Q: The target is barrier-to-autointegration factor from Bdelloidea.
Target sequence: MSSTTSQKFRDFTSEPLKDKQLNEVPGLGPKLASNLEQSGITKAYELLGIYLTLLKNKEYFELWIRDNAGANRHQAKQCADSIDAFCSQFL
Starting binder: SLYVIFIARGLKALLRVLRKAKKKGKKKKKKAKLYLKALEELQKYLNENVDEFEESENEEEYEKFEYAKSLLAELIEAAKEILDDDDDDS
Every structure and every verdict on binding here is computed; nothing has been measured. Take the starting binder as the current lead. Is p.Leu42Arg, in helix 2, likely to be harmful to binding?

A: Yes, likely harmful, and by a large margin in the predictions. Leu42 packs against the target's Thr53. With arginine there, the model no longer settles on a binding arrangement it trusts, so there are no new contacts to compare. A plausible reason is that arginine is larger and charged, where leucine is compact and nonpolar. The current lead keeps Leu42.

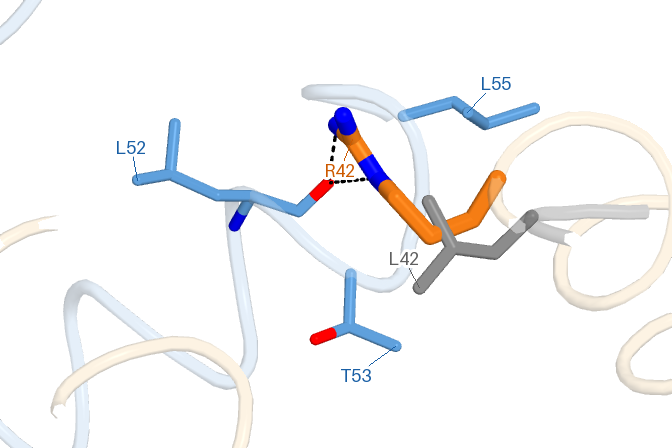
p.Leu42Arg in close-up, with the old side chain in gray, the new one in orange and the target's Leu52, Thr53 and Leu55 in blue. In every panel, a dashed line is a polar contact in that particular model; the text counts only contacts that most of the models share.

Q: Next is p.Phe6Met, in helix 1. Say whether it hurts or helps the binder's binding to the target.

A: Neither; the predictions put it about level. Phe6 packs against four target residues: Tyr45, Leu48, Leu52 and Leu91. Methionine keeps the first three and loses Leu91. Both side chains are sizeable and nonpolar, which may be why so little changes. The mutation isn't carried forward, so Phe6 stays.

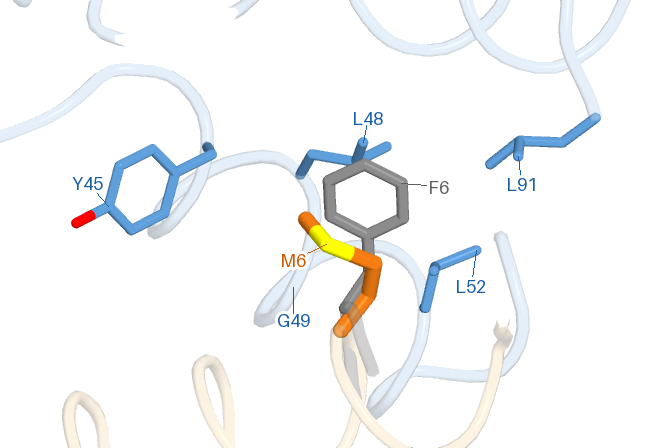
p.Phe6Met beside the target's Tyr45, Leu48, Gly49, Leu52 and Leu91.

Q: Does p.Gly10Arg, also in helix 1, make this binder a better binder?

A: No, a much worse one, as predicted. Gly10 sits close to the target's Glu46, Gly49, Ile50 and Thr53 but makes only slight contact with them. With arginine, the modelled interface can't be placed with confidence. Glycine has no side chain, so the likely problem is fitting a long one where the two proteins run close together. Gly10 stays in the current lead.

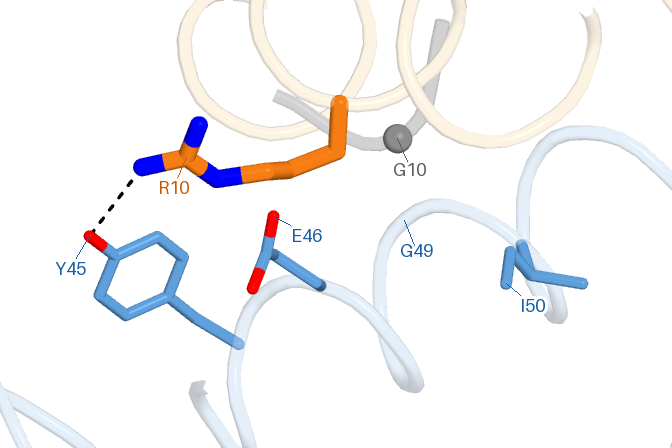
p.Gly10Arg, shown with the target's Tyr45, Glu46, Gly49 and Ile50.

Q: Back to position 6, this time with p.Phe6Tyr. Assume it were introduced. Is binding to the target predicted to drop?

A: No, it's predicted to rise, and this design becomes the current lead. Tyrosine packs against the same four target residues as phenylalanine: Tyr45, Leu48, Leu52 and Leu91. The contacts therefore don't explain the gain. What tyrosine adds is a polar hydroxyl on the same kind of ring, and that may be what helps.

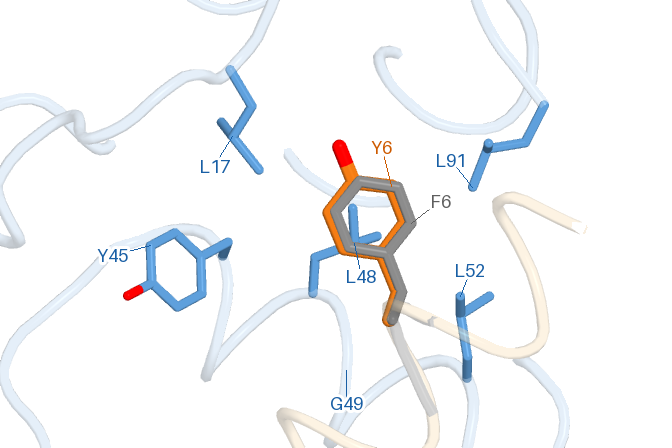
p.Phe6Tyr among the target's Leu17, Tyr45, Leu48, Gly49, Leu52 and Leu91.

Q: Now three together: p.Ile7Leu+p.Ala21Lys+p.Lys28Asn. The first two are in helix 1 and the third is in the loop after it. Does the set cost us anything in binding to the target?

A: No, it gains binding in the predictions, and all three mutations join the current lead. Ile7 packs on the target's Leu52; Leu7 reaches both Leu52 and Thr53. Ala21 has no lasting contact, while Lys21 hydrogen-bonds to the target's Asn68. Position 28 touches nothing before or after. Nearby, the binder's Leu11 and Leu14 gain packing on Thr53, and Tyr6 loses Leu52. The new polar contact from Lys21 may contribute, but the three were never separated, so none can claim the credit.

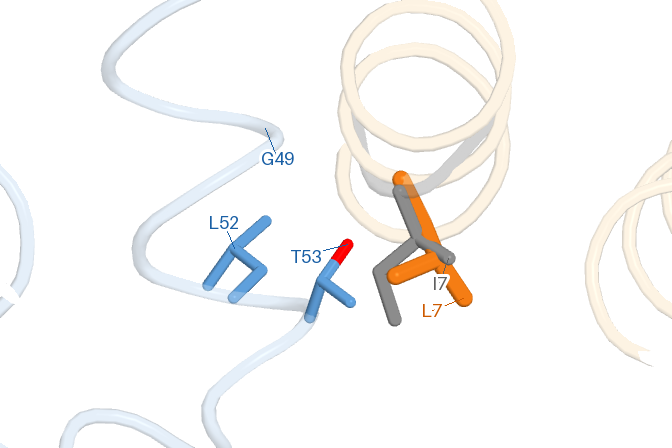
p.Ile7Leu, one of the three mutations, near the target's Gly49, Leu52 and Thr53.

Q: Is p.Leu39Lys, in helix 2, likely to be harmful to binding?

A: No, likely neutral. Leu39 only grazes the target's Thr53, whereas Lys39 hydrogen-bonds to it. Around it, the binder's Ala38 gains packing on Leu54 and Glu41 on Leu55, while Lys31 loses Leu63. Leu39 had little contact to lose, which may be why the swap is tolerated. The current lead keeps leucine.

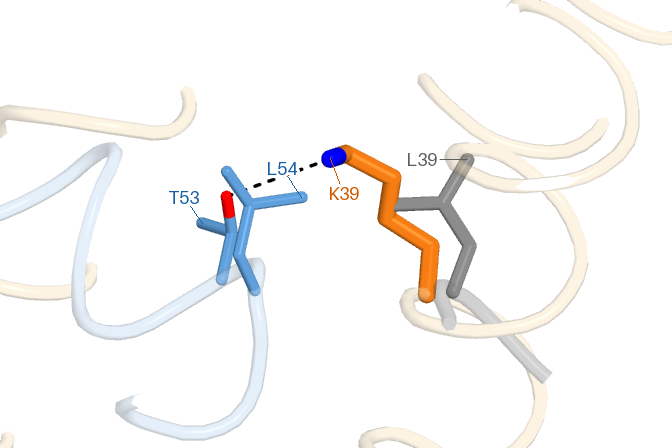
p.Leu39Lys with the target's Thr53 and Leu54.

Q: Say whether p.Arg9Ile, in helix 1, hurts or helps the binder's binding to the target.

A: Neither, as far as the predictions can tell. Arg9 packs on the target's Tyr45 without forming a salt bridge. Ile9 keeps that packing and adds Glu46, while the binder's Ala13 shifts from Glu46 to Ile50 and Lys31 loses Leu63. Since Arg9 pairs its charge with nothing on the target, losing that charge may matter little. Arg9 stays.

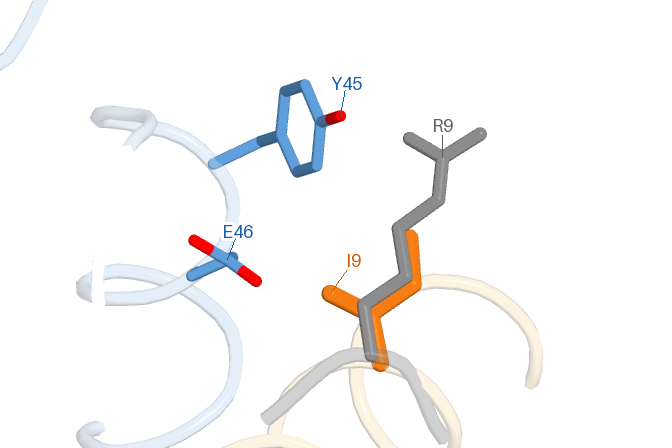
p.Arg9Ile against the target's Tyr45 and Glu46.

Q: Does p.Tyr35Phe, in helix 2, make this binder a better binder?

A: Yes, it's predicted to, and Phe35 enters the current lead. That is surprising from the contacts alone. Tyr35 packs on the target's Trp64 and hydrogen-bonds to that residue's backbone and to Asp67. Phe35 has none of these; what is listed instead is a hydrogen bond from its own backbone to the target's Tyr60. Lys31 also loses its packing on Leu63. Phenylalanine is the less polar of the two, which may suit this spot, but the contacts don't show why the design improves.

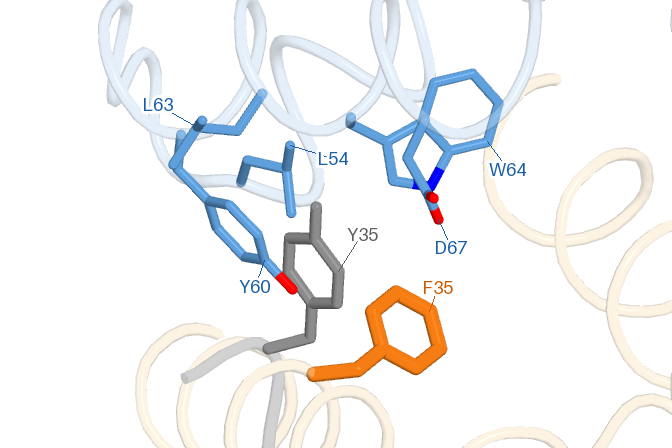
p.Tyr35Phe near the target's Leu54, Tyr60, Leu63, Trp64 and Asp67.

Q: Another set of three: p.Arg9Ile+p.Arg16Leu+p.Phe35Trp. Assume they were introduced. Is binding to the target predicted to drop?

A: Yes, predicted to drop, so the current lead is unchanged. Ile9 again packs on the target's Tyr45 and Glu46. Arg16, in helix 1, has a salt bridge with Glu46 and a hydrogen bond to the backbone of Gly40; Leu16 only packs on Gly40. Trp35 packs on Leu54, Tyr60, Leu63 and Trp64, more than Phe35 does. Tyr6 loses Leu17, and Ala13 loses Glu46. Losing Arg16's charge pairing is a reasonable suspect, particularly as p.Arg9Ile was neutral alone in an earlier lead, but p.Phe35Trp can't be ruled out.

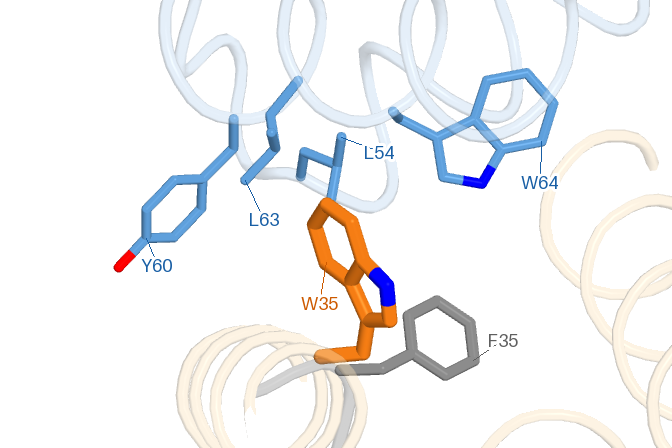
p.Phe35Trp, one of the three mutations, beside the target's Leu54, Tyr60, Leu63 and Trp64.

Q: And p.Gly10Thr+p.Ala13Trp+p.Phe35Ala, two changes in helix 1 and one in helix 2? Does that cost us anything in binding to the target?

A: Yes, a great deal of binding is lost in the predictions, and the current lead stands. Gly10 lies lightly against the target, Ala13 packs on Glu46, and Phe35 has its backbone hydrogen bond to Tyr60. With all three changed, no trustworthy interface is modelled. Threonine and tryptophan both add bulk to helix 1 where it meets the target, which may be the trouble, but the set doesn't show which mutation does the damage.

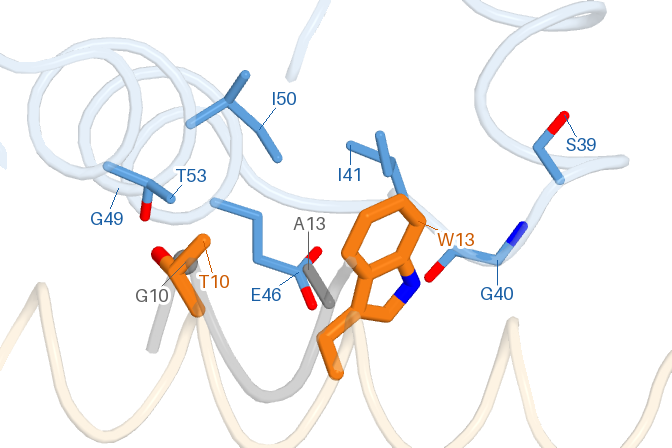
p.Gly10Thr and p.Ala13Trp with the target's Ser39, Gly40, Ile41, Glu46, Gly49, Ile50 and Thr53.

Q: Is p.Glu52Ile, further along helix 2, likely to be harmful to binding?

A: No, likely neutral. Neither glutamate nor isoleucine has a steady contact with the target at this position. That distance probably explains why even a change from charged to nonpolar has no clear predicted effect. Glu52 is kept.

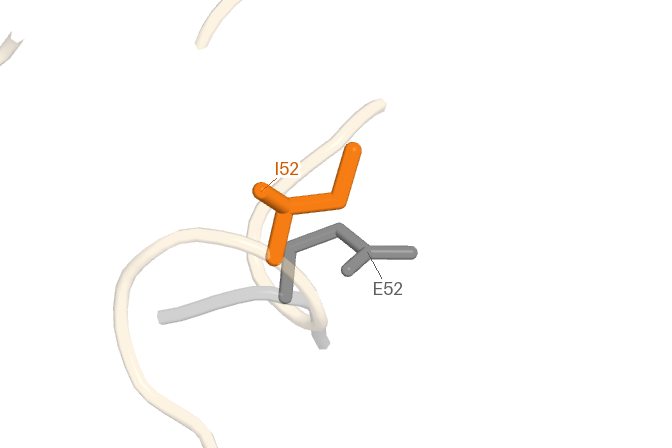
p.Glu52Ile, with no target residue close enough to be drawn.

Q: Say whether p.Glu57Asp, in the loop after helix 2, hurts or helps the binder's binding to the target.

A: Neither, by prediction. Position 57 makes no steady contact with either residue. The change is also mild, since aspartate keeps the negative charge on a slightly shorter side chain. The current lead keeps Glu57.

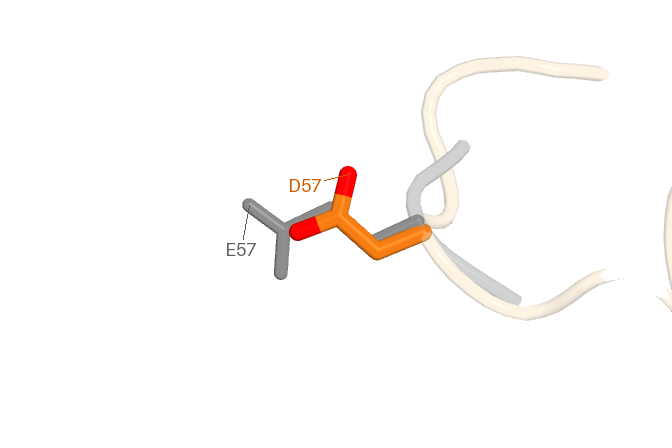
p.Glu57Asp, where no target residue is near enough to appear.

Q: Does p.Lys27Tyr, in the loop between helices 1 and 2, make this binder a better binder?

A: No, it's predicted to be no different. Lys27 has no steady contact with the target, and Tyr27 doesn't gain one. An aromatic ring probably can't add much where it has nothing to pack against. Lys27 stays.

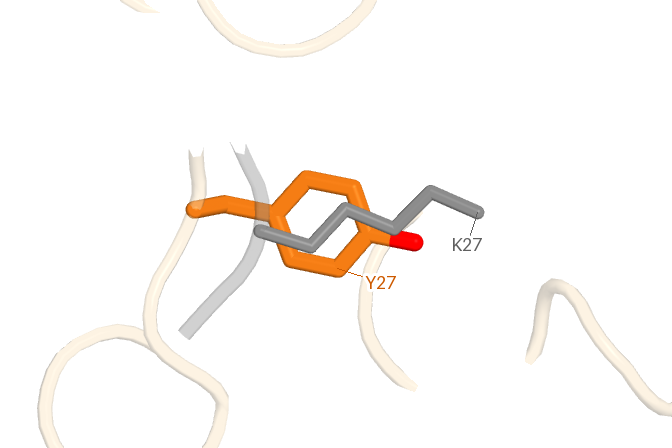
p.Lys27Tyr, again with no target residue within drawing distance.

Q: Position 9 again, now as p.Arg9Phe. Assume it were introduced. Is binding to the target predicted to drop?

A: No, predicted to stay level. Phe9 packs on the target's Tyr45, just as Arg9 does, while the binder's Tyr6 loses Leu17. As with isoleucine, the contact with Tyr45 survives without the positive charge, which suggests the charge isn't essential here. The mutation isn't carried forward.

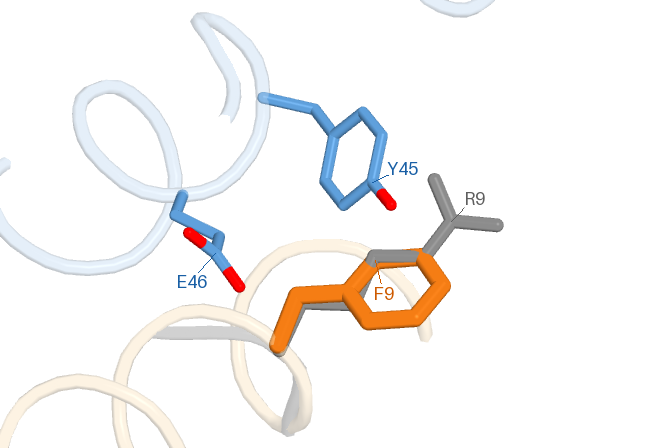
p.Arg9Phe facing the target's Tyr45 and Glu46.

Q: Then p.Lys31Leu+p.Leu39Phe+p.Glu63Ala, with the first two in helix 2 and the last in helix 3. Does this cost us anything in binding to the target?

A: No cost; binding holds in the predictions, though the current lead isn't replaced. Lys31 packs on the target's Asp67 and forms a salt bridge with it. Leu31 loses the salt bridge but packs on Leu63 and Asp67. Phe39 packs on Thr53, which Leu39 barely meets, and position 63 touches nothing either way. Phe35 trades its backbone hydrogen bond for packing on Leu54, Tyr60 and Trp64, while the binder's Tyr45 loses Leu55. Added nonpolar packing may offset the lost salt bridge, but the separate effects are unknown.

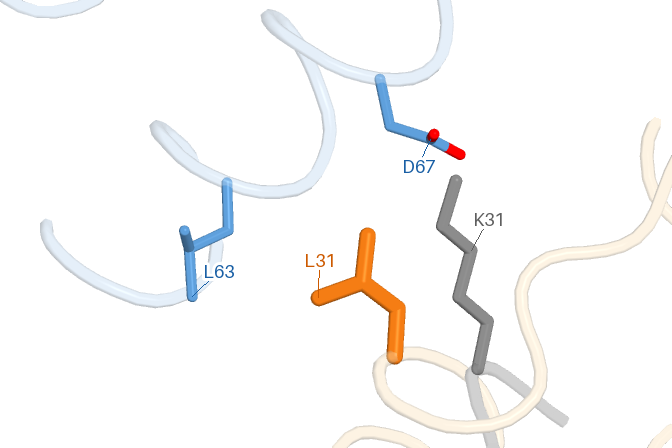
p.Lys31Leu, one of the three mutations, with the target's Leu63 and Asp67.

Q: Is p.Leu42Tyr, in helix 2, likely to be harmful to binding?

A: Yes, likely harmful, and again by a large margin. Leu42 now packs on the target's Thr53 and Leu55. Tyr42 keeps both and adds Leu52, so its own contacts look better. However, the binder's Leu7 loses its packing on Leu52 and Thr53. The larger ring may be crowding Leu7 out, though that alone may not account for so big a predicted loss. Leu42 stays.

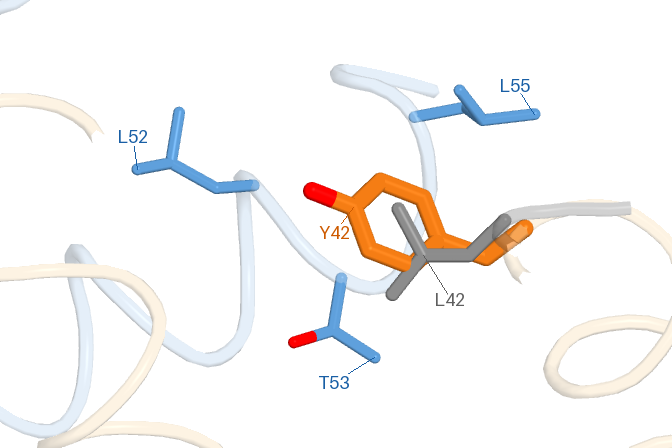
p.Leu42Tyr near the target's Leu52, Thr53 and Leu55.

Q: Which design comes out on top?

A: The one carrying p.Phe6Tyr+p.Ile7Leu+p.Ala21Lys+p.Lys28Asn+p.Tyr35Phe. It is predicted to be far better than the starting binder, with a confidently modelled interface.
Final binder: SLYVIYLARGLKALLRVLRKKKKKGKKNKKKAKLFLKALEELQKYLNENVDEFEESENEEEYEKFEYAKSLLAELIEAAKEILDDDDDDS

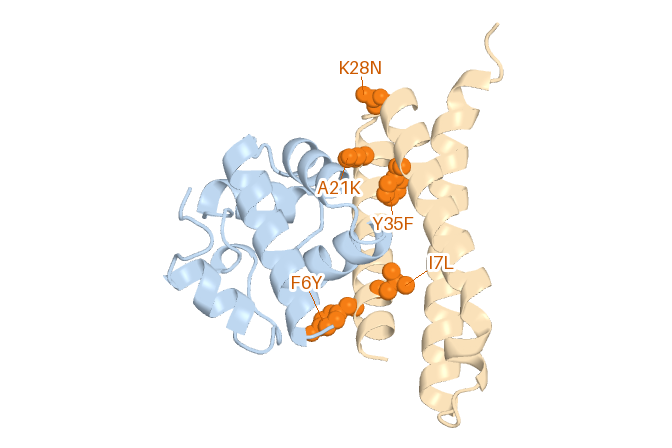
The whole final complex, with the target in pale blue, the binder in pale orange and the side chains that differ from the start as orange spheres.

Q: So what does this target want from a binder?

A: The predictions favor a nonpolar face on helix 1, ringed by a few charges. Position 6 calls for a large side chain that packs on the target's Tyr45 and Leu48, with tyrosine favored over phenylalanine or methionine. Leu7 packs on Leu52 and Thr53, and Lys21 reaches Asp67 and Asn68, but their benefit was only seen together. Arg16 pairs with Glu46 and is worth keeping, although it was never changed alone.

In helix 2, position 42 favors leucine; arginine and tyrosine, both larger and more polar, are predicted to do great harm. At position 35, phenylalanine is favored over tyrosine, while tryptophan and alanine appear only in losing sets.

Above all, avoid bulk at Gly10: arginine alone is predicted to be very damaging, and threonine appears in a set that fares as badly. Position 9 is forgiving, as is 39, and Lys31 may be too, though it was changed only in a set. Positions 27, 52 and 57 don't touch the target, and changing them is predicted to make little difference.